# Designing a nanobody against a bacterial 8-oxo-dGTP diphosphatase

Target enzyme: MLDIVAAILTNENDEILITKIAEGKNNGGCFEFPGGKIENGETRREALAREVKEELDIDIKVGEYFGESVYNDGGLGIKLNAFKGEIVSGDIKLSVHDEYKWVKKDELKDFKFLPADEKIVEELIAN

Starting nanobody: EVQLVESGGGLVQPGRSLTLSCAASGFTVSKNFMGWYRQAPGKQRELVAAILSGQTNYADSVKGRFTISRDNAKNSIYLQMNSLRPEDTALYYCAKIFHPKLFLFNDDAVDYWGQGTQVTVSS

The predicted pose of the binder on its target:
């Protein structure tokens, strides 16, 4: 089971940040919540702040644990640990994604997400 | 220029062990999601082991027999294959996986492939 982290970043308008995976593979055009790997010696919160800084060039305040999504196939799997957060400084500058959008919770259903992120989307919409 | 070079394949008898090596250049192995895939004759290529940071993951078919590991100083990953069976016969590929969430969607998740190294398990 590979542990990874993701950020549910909200702005002052209660919009949630979603990021689009770069084109070129079958999952081009899919959205995800930004995040990534946990490095040795990091807490999940430390890893999330680092990954968001690397990918989006922003500093965030990592808030409450939101939930998890577990996706398994044939013994191979990931556990996506989602945390709420807010931007504290910087302007978004993409390095690995093709685009970003700020969207209302009700609009999340209009976008195609990676399977691991879909459970997080469902939980966001239900709450 | 990104390159992945596998070695260590060969012909072995059932029940024996082999260690595969993959030397990487053009990127840092410890910063990336890496895996070993295999393709048996007439079959689709399948992921058998993956490593991300200090975390490892294995397909059910190899769990308990195969171990993926990393040597940061040599910028390399390894696959220790124990208790080899005839059904492990395949061309084994080292791979750099594009994104941690994509490896579950088949080989479309792979940025770069090695050339492959043949493992044949036969009497």
């Amino acid at each position: 089971m590979l542990d990874i982290v993701a950020a549910i970043l909200t702005n002052e308008n209660d919009e949630i940040l979603i990021t689009k995976i770069a084109e070129g593979k079958n999952n081009g055009g899919c959205f995800e919540f930004p995040g990534g790997k946990i490095e040795n010696g990091e807490t999940r919160r430390e890893a999330l702040a680092r990954e968001v800084k690397e990918e989006l060039d922003i500093d965030i305040k990592v808030g409450e644990y939101f939930g998890e999504s577990v996706y398994n196939d044939g013994g191979l799997g990931i556990k996506l640990n989602a945390f709420k957060g807010e931007i504290v400084s910087g302007d978004i500058k993409l390095s690995v994604h093709d685009e970003y959008k700020w969207v209302k919770k009700d609009e999340l259903k209009d976008f195609k997400f990676l399977p691991a992120d879909e459970k997080i989307v469902e939980e966001l919409i239900a709450n | 220029e990104v390159q992945l070079v596998e070695s260590g394949g060969g012909l072995v008898q059932p029940g024996r062990s082999l260690t595969l090596s993959c030397a990487a250049s053009g990127f840092t192995v410890s910063k990336n999601f890496m895996g070993w895939y295999r393709q048996a004759p007439g079959k689709q290529r399948e992921l058998v082991a993956a490593i991300l940071s200090g975390q490892t993951n294995y397909a059910d078919s190899v769990k308990g027999r195969f171990t993926i590991s990393r040597d940061n100083a040599k910028n390399s990953i390894y696959l220790q294959m124990n208790s080899l069976r005839p059904e492990d016969t395949a061309l084994y590929y080292c791979a750099k996986i594009f994104h941690p969430k994509l490896f579950l969607f088949n080989d479309d998740a792979v940025d770069y492939w090695g050339q492959g190294t043949q493992v044949t398990v036969s009497s």

The binder's CDR2 lies against target M1 to D3, K37, I38 and the stretch around L76. Its CDR3 reaches a mixed surface, where hydrophobic target residues such as I4, I78 and L114 accompany acidic E32 and D117.

All structures and binding outcomes here are computed, not measured. Numbering is sequential along each chain. Each variant is compared with its parent, the best design so far, and mutations carry forward only where stated.

## 1. Y58→H

With Y58→H in CDR2, predicted binding holds steady. Tyrosine and histidine both only graze target G74, G75 and L76, so little seems to depend on which ring is present.

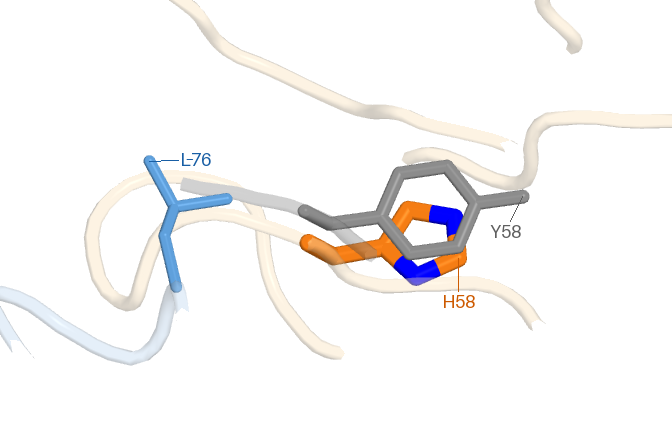
Y58→H near target L76, with the old side chain gray, the new one orange and target residues blue. Only one of the repeated predictions is pictured each time, with dashes for its possible hydrogen bonds; the text follows the consensus of the predictions, so the two can differ.

## 2. P100→L and F103→I

P100→L with F103→I, both in CDR3, is predicted to reduce affinity. L100 keeps proline's contact with target I4 and adds G36 and K37. However, the F103 ring spans target L2, L76, G77 and I78, whereas the smaller isoleucine reaches only I78. This variant alone cannot apportion the loss.

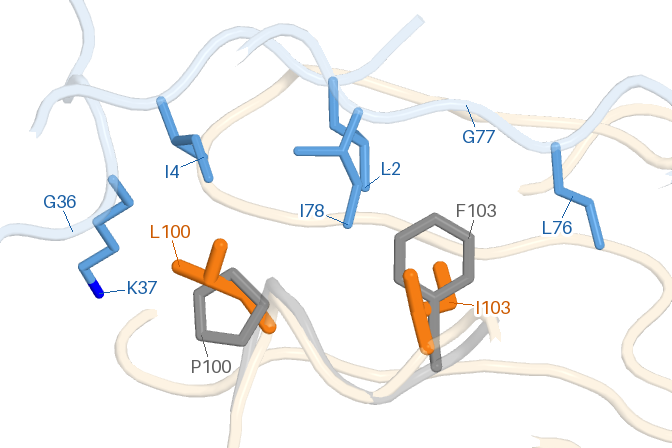
P100→L and F103→I among target L2, I4, K37, L76 and I78.

## 3. T56→D and L104→T

Once T56→D in CDR2 and L104→T in CDR3 are made, the modelled binder holds far more loosely. Position 56 stays peripheral, but the short, polar T104 gives up leucine's packing against target Y71, L76 and G77. Binder F105 also leaves target P115. Lost hydrophobic contact is plausible as a cause, though neither mutation is isolated.

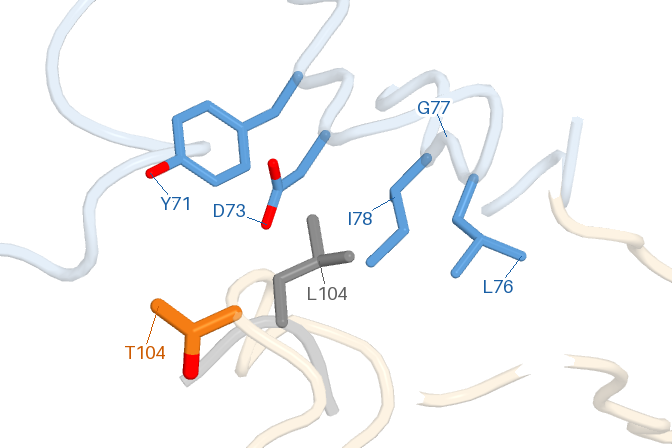
L104→T beside target Y71, L76 and G77.

## 4. L102→R

With L102→R in CDR3, predicted binding drops. Arginine keeps target L114 and trades N27 for I21, while binder F98 loses I21 and binder N57 loses its hydrogen bond to target M1. A long, charged side chain may fit this partly hydrophobic spot poorly.

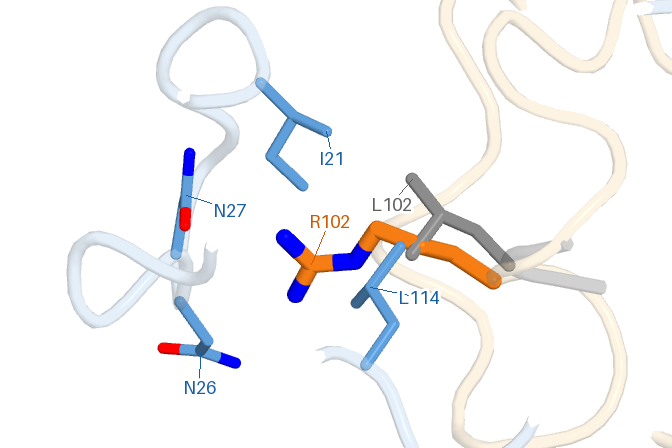
L102→R among target I21, N27 and L114.

## 5. P100→L

P100→L alone is predicted to preserve affinity. Leucine again adds target G36 and K37, perhaps offset by losses such as binder K101's hydrogen bond to the target F33 backbone. This points to F103→I as the costly mutation in variant 2.

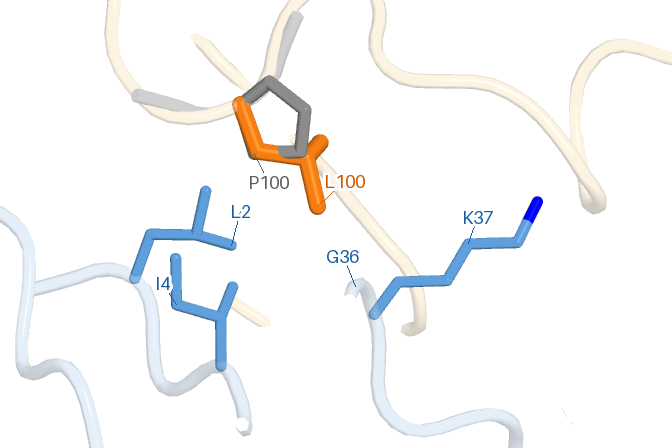
P100→L beside target I4, G36 and K37.

## 6. S53→R

Given S53→R in CDR2, the nanobody is expected to bind far more loosely. Serine's hydrogen bond to the target I38 backbone disappears. Arginine forms a salt bridge with target E39 but lies against positively charged K37, so repulsion and the lost bond may outweigh the gain.

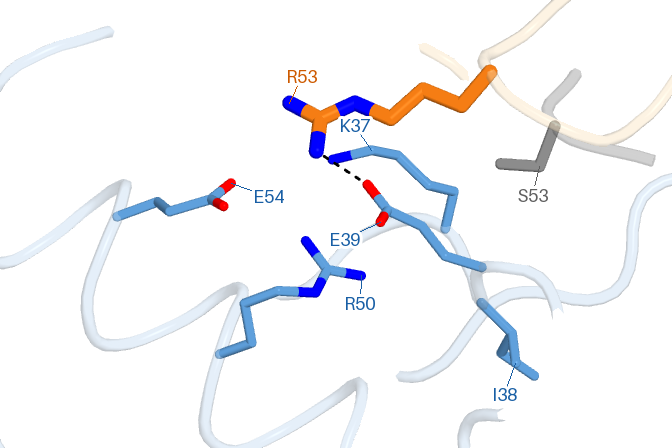
S53→R near target K37, I38 and E39.

## 7. L52→M

With L52→M in CDR2, computed binding stays about level. Leucine touches target L2 and K37, and methionine retains only K37. The site appears to tolerate another hydrophobic side chain of similar size.

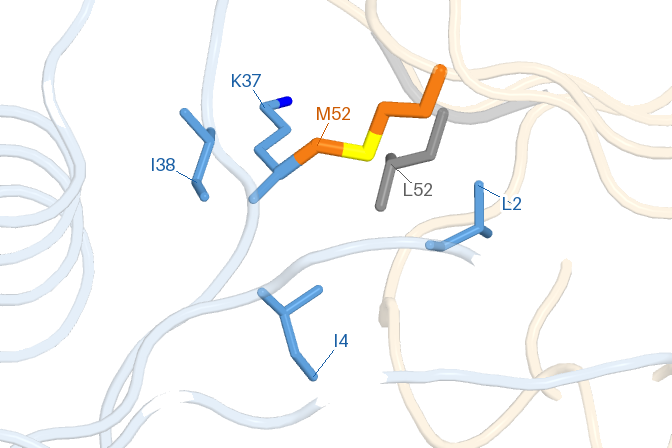
L52→M beside target L2 and K37.

## 8. Q55→R

Q55→R in CDR2 is predicted to lower affinity. Glutamine rests against target L2 and D3 and hydrogen-bonds to the D3 backbone. Arginine gains a salt bridge with D3 but loses both L2 and that bond. Close fit seems to matter more here than opposite charge.

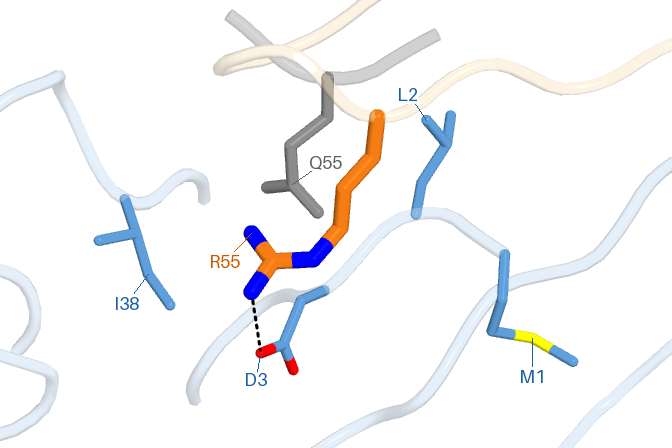
Q55→R beside target L2 and D3.

## 9. H99→R

Once H99→R enters CDR3, the modelled binder holds more loosely. Histidine lies against target E32 and hydrogen-bonds to it, whereas arginine forms a salt bridge. That may not repay the lost packing, which includes binder F98 on target I21.

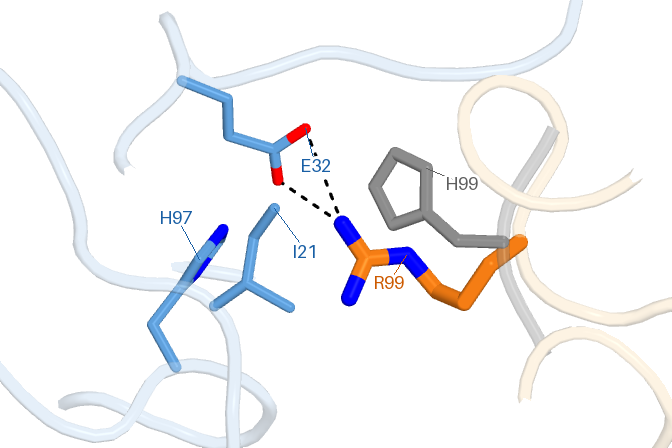
H99→R near target I21 and E32.

## 10. S53→G and N57→D

With S53→G and N57→D in CDR2, predicted binding rises, and this variant becomes the parent. Glycine surrenders the hydrogen bond to target I38. D57 retains asparagine's hydrogen bonds to the target M1 and G77 backbones and its contacts with L2 and L76, and adds packing against M1.

Aspartate may suit the target's positive amino terminus, or glycine may relax the loop, but their effects are not separated. Since serine's bond can be spared here, arginine's bulk or charge better explains variant 6.

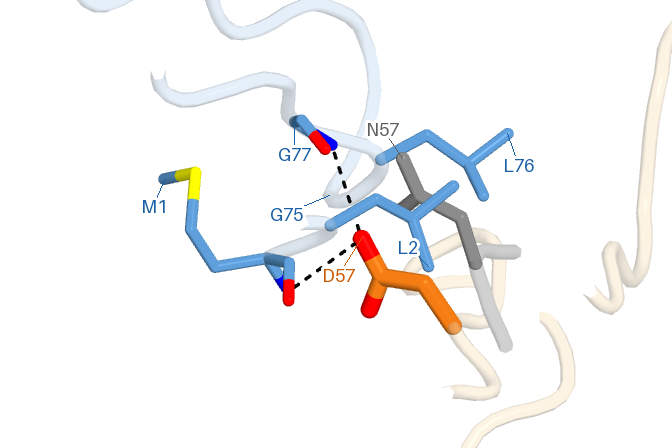
N57→D among target M1, L2, L76 and G77.

## 11. G54→W and Q55→I

G54→W with Q55→I in CDR2 is predicted to reduce affinity sharply. Tryptophan presses against target E39 and N40, which glycine hardly reaches. Isoleucine keeps target L2 and D3 but cannot make glutamine's hydrogen bond. Either that loss or strain from replacing glycine could be responsible.

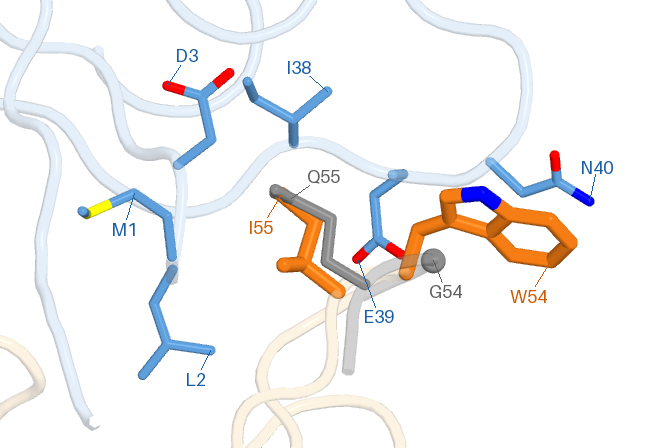
G54→W and Q55→I near target L2, D3, E39 and N40.

## 12. Q55→V and D57→K

Given Q55→V and D57→K, the nanobody is expected to bind far more loosely. Both replace side chains that hydrogen-bond to the target backbone, at D3 and at M1 and G77 respectively. The variant cannot be placed reliably on the target, so its contacts are unknown.

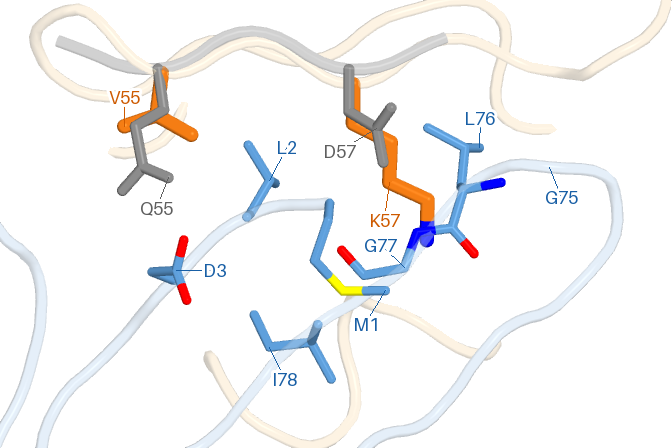
Q55→V and D57→K laid onto the parent's pose, near target M1, D3 and G77.

## 13. F98→K

With F98→K in CDR3, computed binding rises, making this the new parent. Phenylalanine contacts target I21 and K25, while lysine merely brushes N26. The benefit is probably indirect: binder F33 and P100 now reach target I78, and binder K101 gains a backbone-to-backbone hydrogen bond with target A116. Some contacts with target G74 to L76 are lost in exchange.

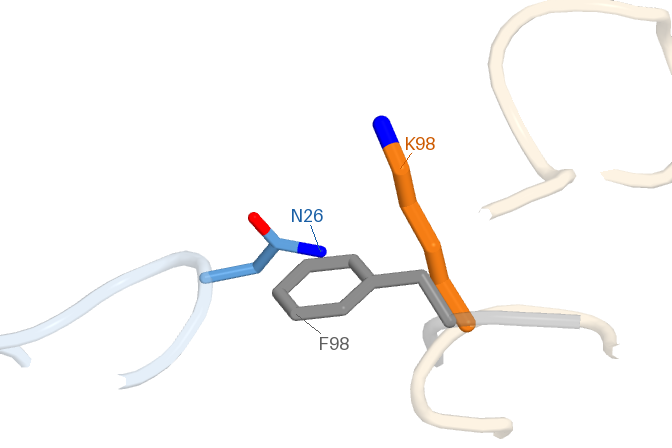
F98→K near target N26, with the old binder laid onto the new pose.

## 14. K101→I

K101→I in CDR3 is predicted to weaken affinity. Lysine lies along target I4, L80 and L114, forms salt bridges with E32 and D117, and hydrogen-bonds to the target F33 backbone. Isoleucine keeps L114 and A116 but loses I4, L80 and those polar interactions. This pocket appears to want both length and positive charge.

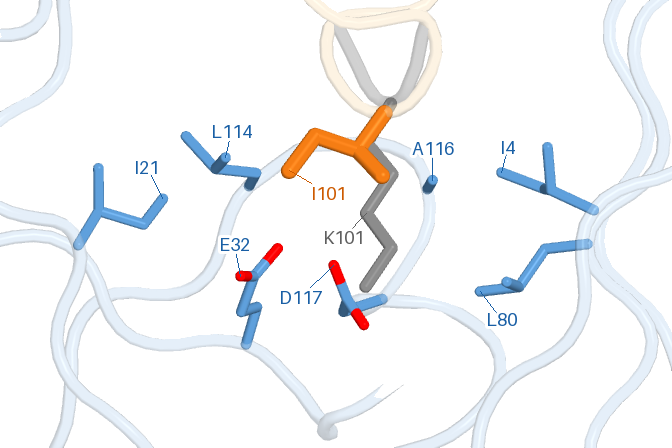
K101→I among target I4, E32, L80, L114 and D117.

## 15. Y58→F

Once Y58→F is made, the modelled binder holds about as before. Either ring only skims target G75 and L76, suggesting that the hydroxyl is dispensable.

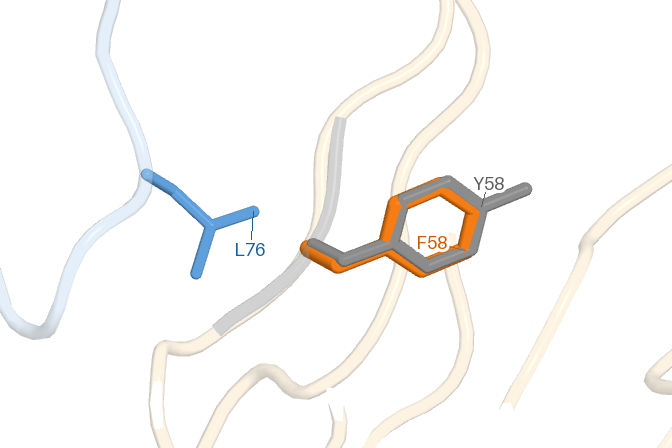
Y58→F near target L76.

## 16. G54→S and D57→Q

With G54→S and D57→Q, predicted binding drops steeply. The backbone hydrogen bond from position 54 moves from target I38 to N40. The longer Q57 keeps its bond to target G77 but loses the one to M1, along with packing on L2 and L76. The pose shifts, undoing the contacts gained in variant 13. Either mutation could drive this.

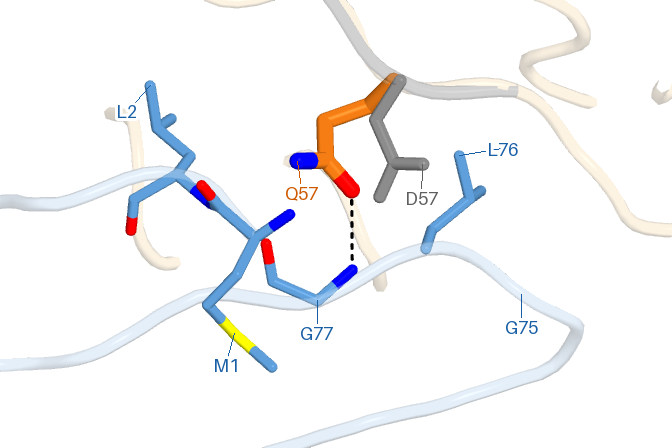
D57→Q near target M1, L2, L76 and G77, with the old binder laid onto the new pose.

## 17. T56→R

T56→R is predicted to leave affinity about unchanged. Neither side chain makes much contact with target M1 or L2. This tolerance casts suspicion on L104→T in variant 3, although aspartate at 56 need not behave like arginine.

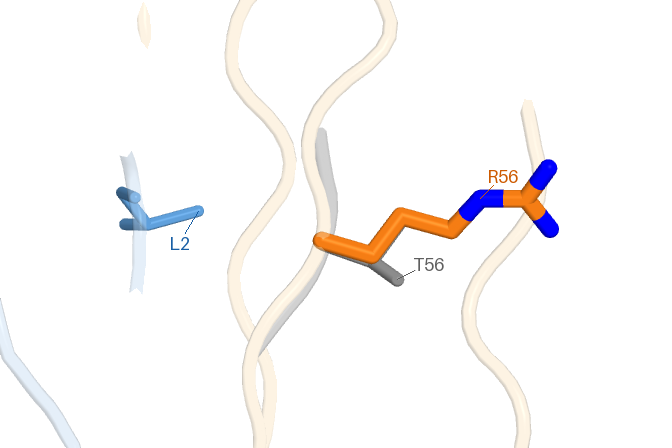
T56→R near target L2.

## 18. L104→W

Given L104→W, the nanobody is expected to bind far more loosely. In this parent, leucine only grazes target Y71, and tryptophan scarcely meets I78. Binder F103 loses target V70. The bulky ring may disturb CDR3, but the contacts do not explain so large a loss.

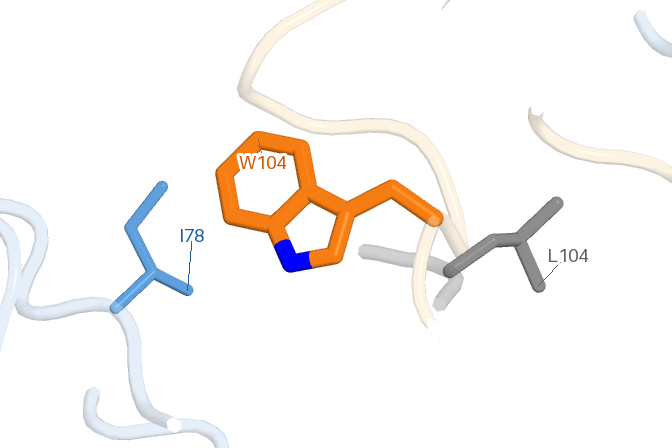
L104→W near target I78, with the old binder laid onto the new pose.

## The final design and what the target favors

The best design is variant 13, carrying S53→G, N57→D and F98→K. It is predicted to bind far better than the starting nanobody, and its interface is modelled with confidence.

Final sequence: EVQLVESGGGLVQPGRSLTLSCAASGFTVSKNFMGWYRQAPGKQRELVAAILGGQTDYADSVKGRFTISRDNAKNSIYLQMNSLRPEDTALYYCAKIKHPKLFLFNDDAVDYWGQGTQVTVSS

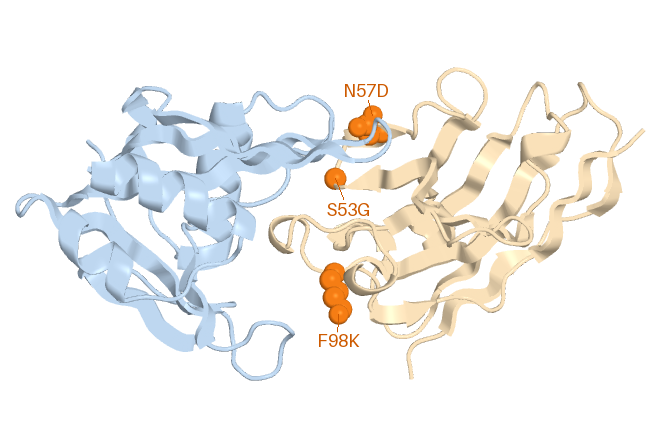
The final complex, with the target pale blue, the binder pale orange and the side chains changed by S53→G, N57→D and F98→K as orange spheres.

The predictions favor a CDR2 that hydrogen-bonds to the target backbone: G54 to target I38, Q55 to target D3, and D57 to target M1 and G77, with a small residue at 53. The framework contributes through L47 on target L76, and through D60 and K63 bonding to target G74 and G75. Binder positions 52, 56 and 58 tolerate the single mutations tried.

In CDR3, they favor lysine at 101, where its carbon chain meets hydrophobic residues and its charge meets target E32 and D117. Aromatic F103 and F105 cover the surface around target Y71 and I78. Lysine is preferred to phenylalanine at 98, and H99, L102 and L104 are best retained.

The predictions argue against bulk at 104, shrinking F103, and disturbing the hydrogen-bonding set of G54, Q55 and D57. They also caution against adding arginine merely because an acid is near: at 53, 55 and 99 it forms a salt bridge, yet predicted binding falls.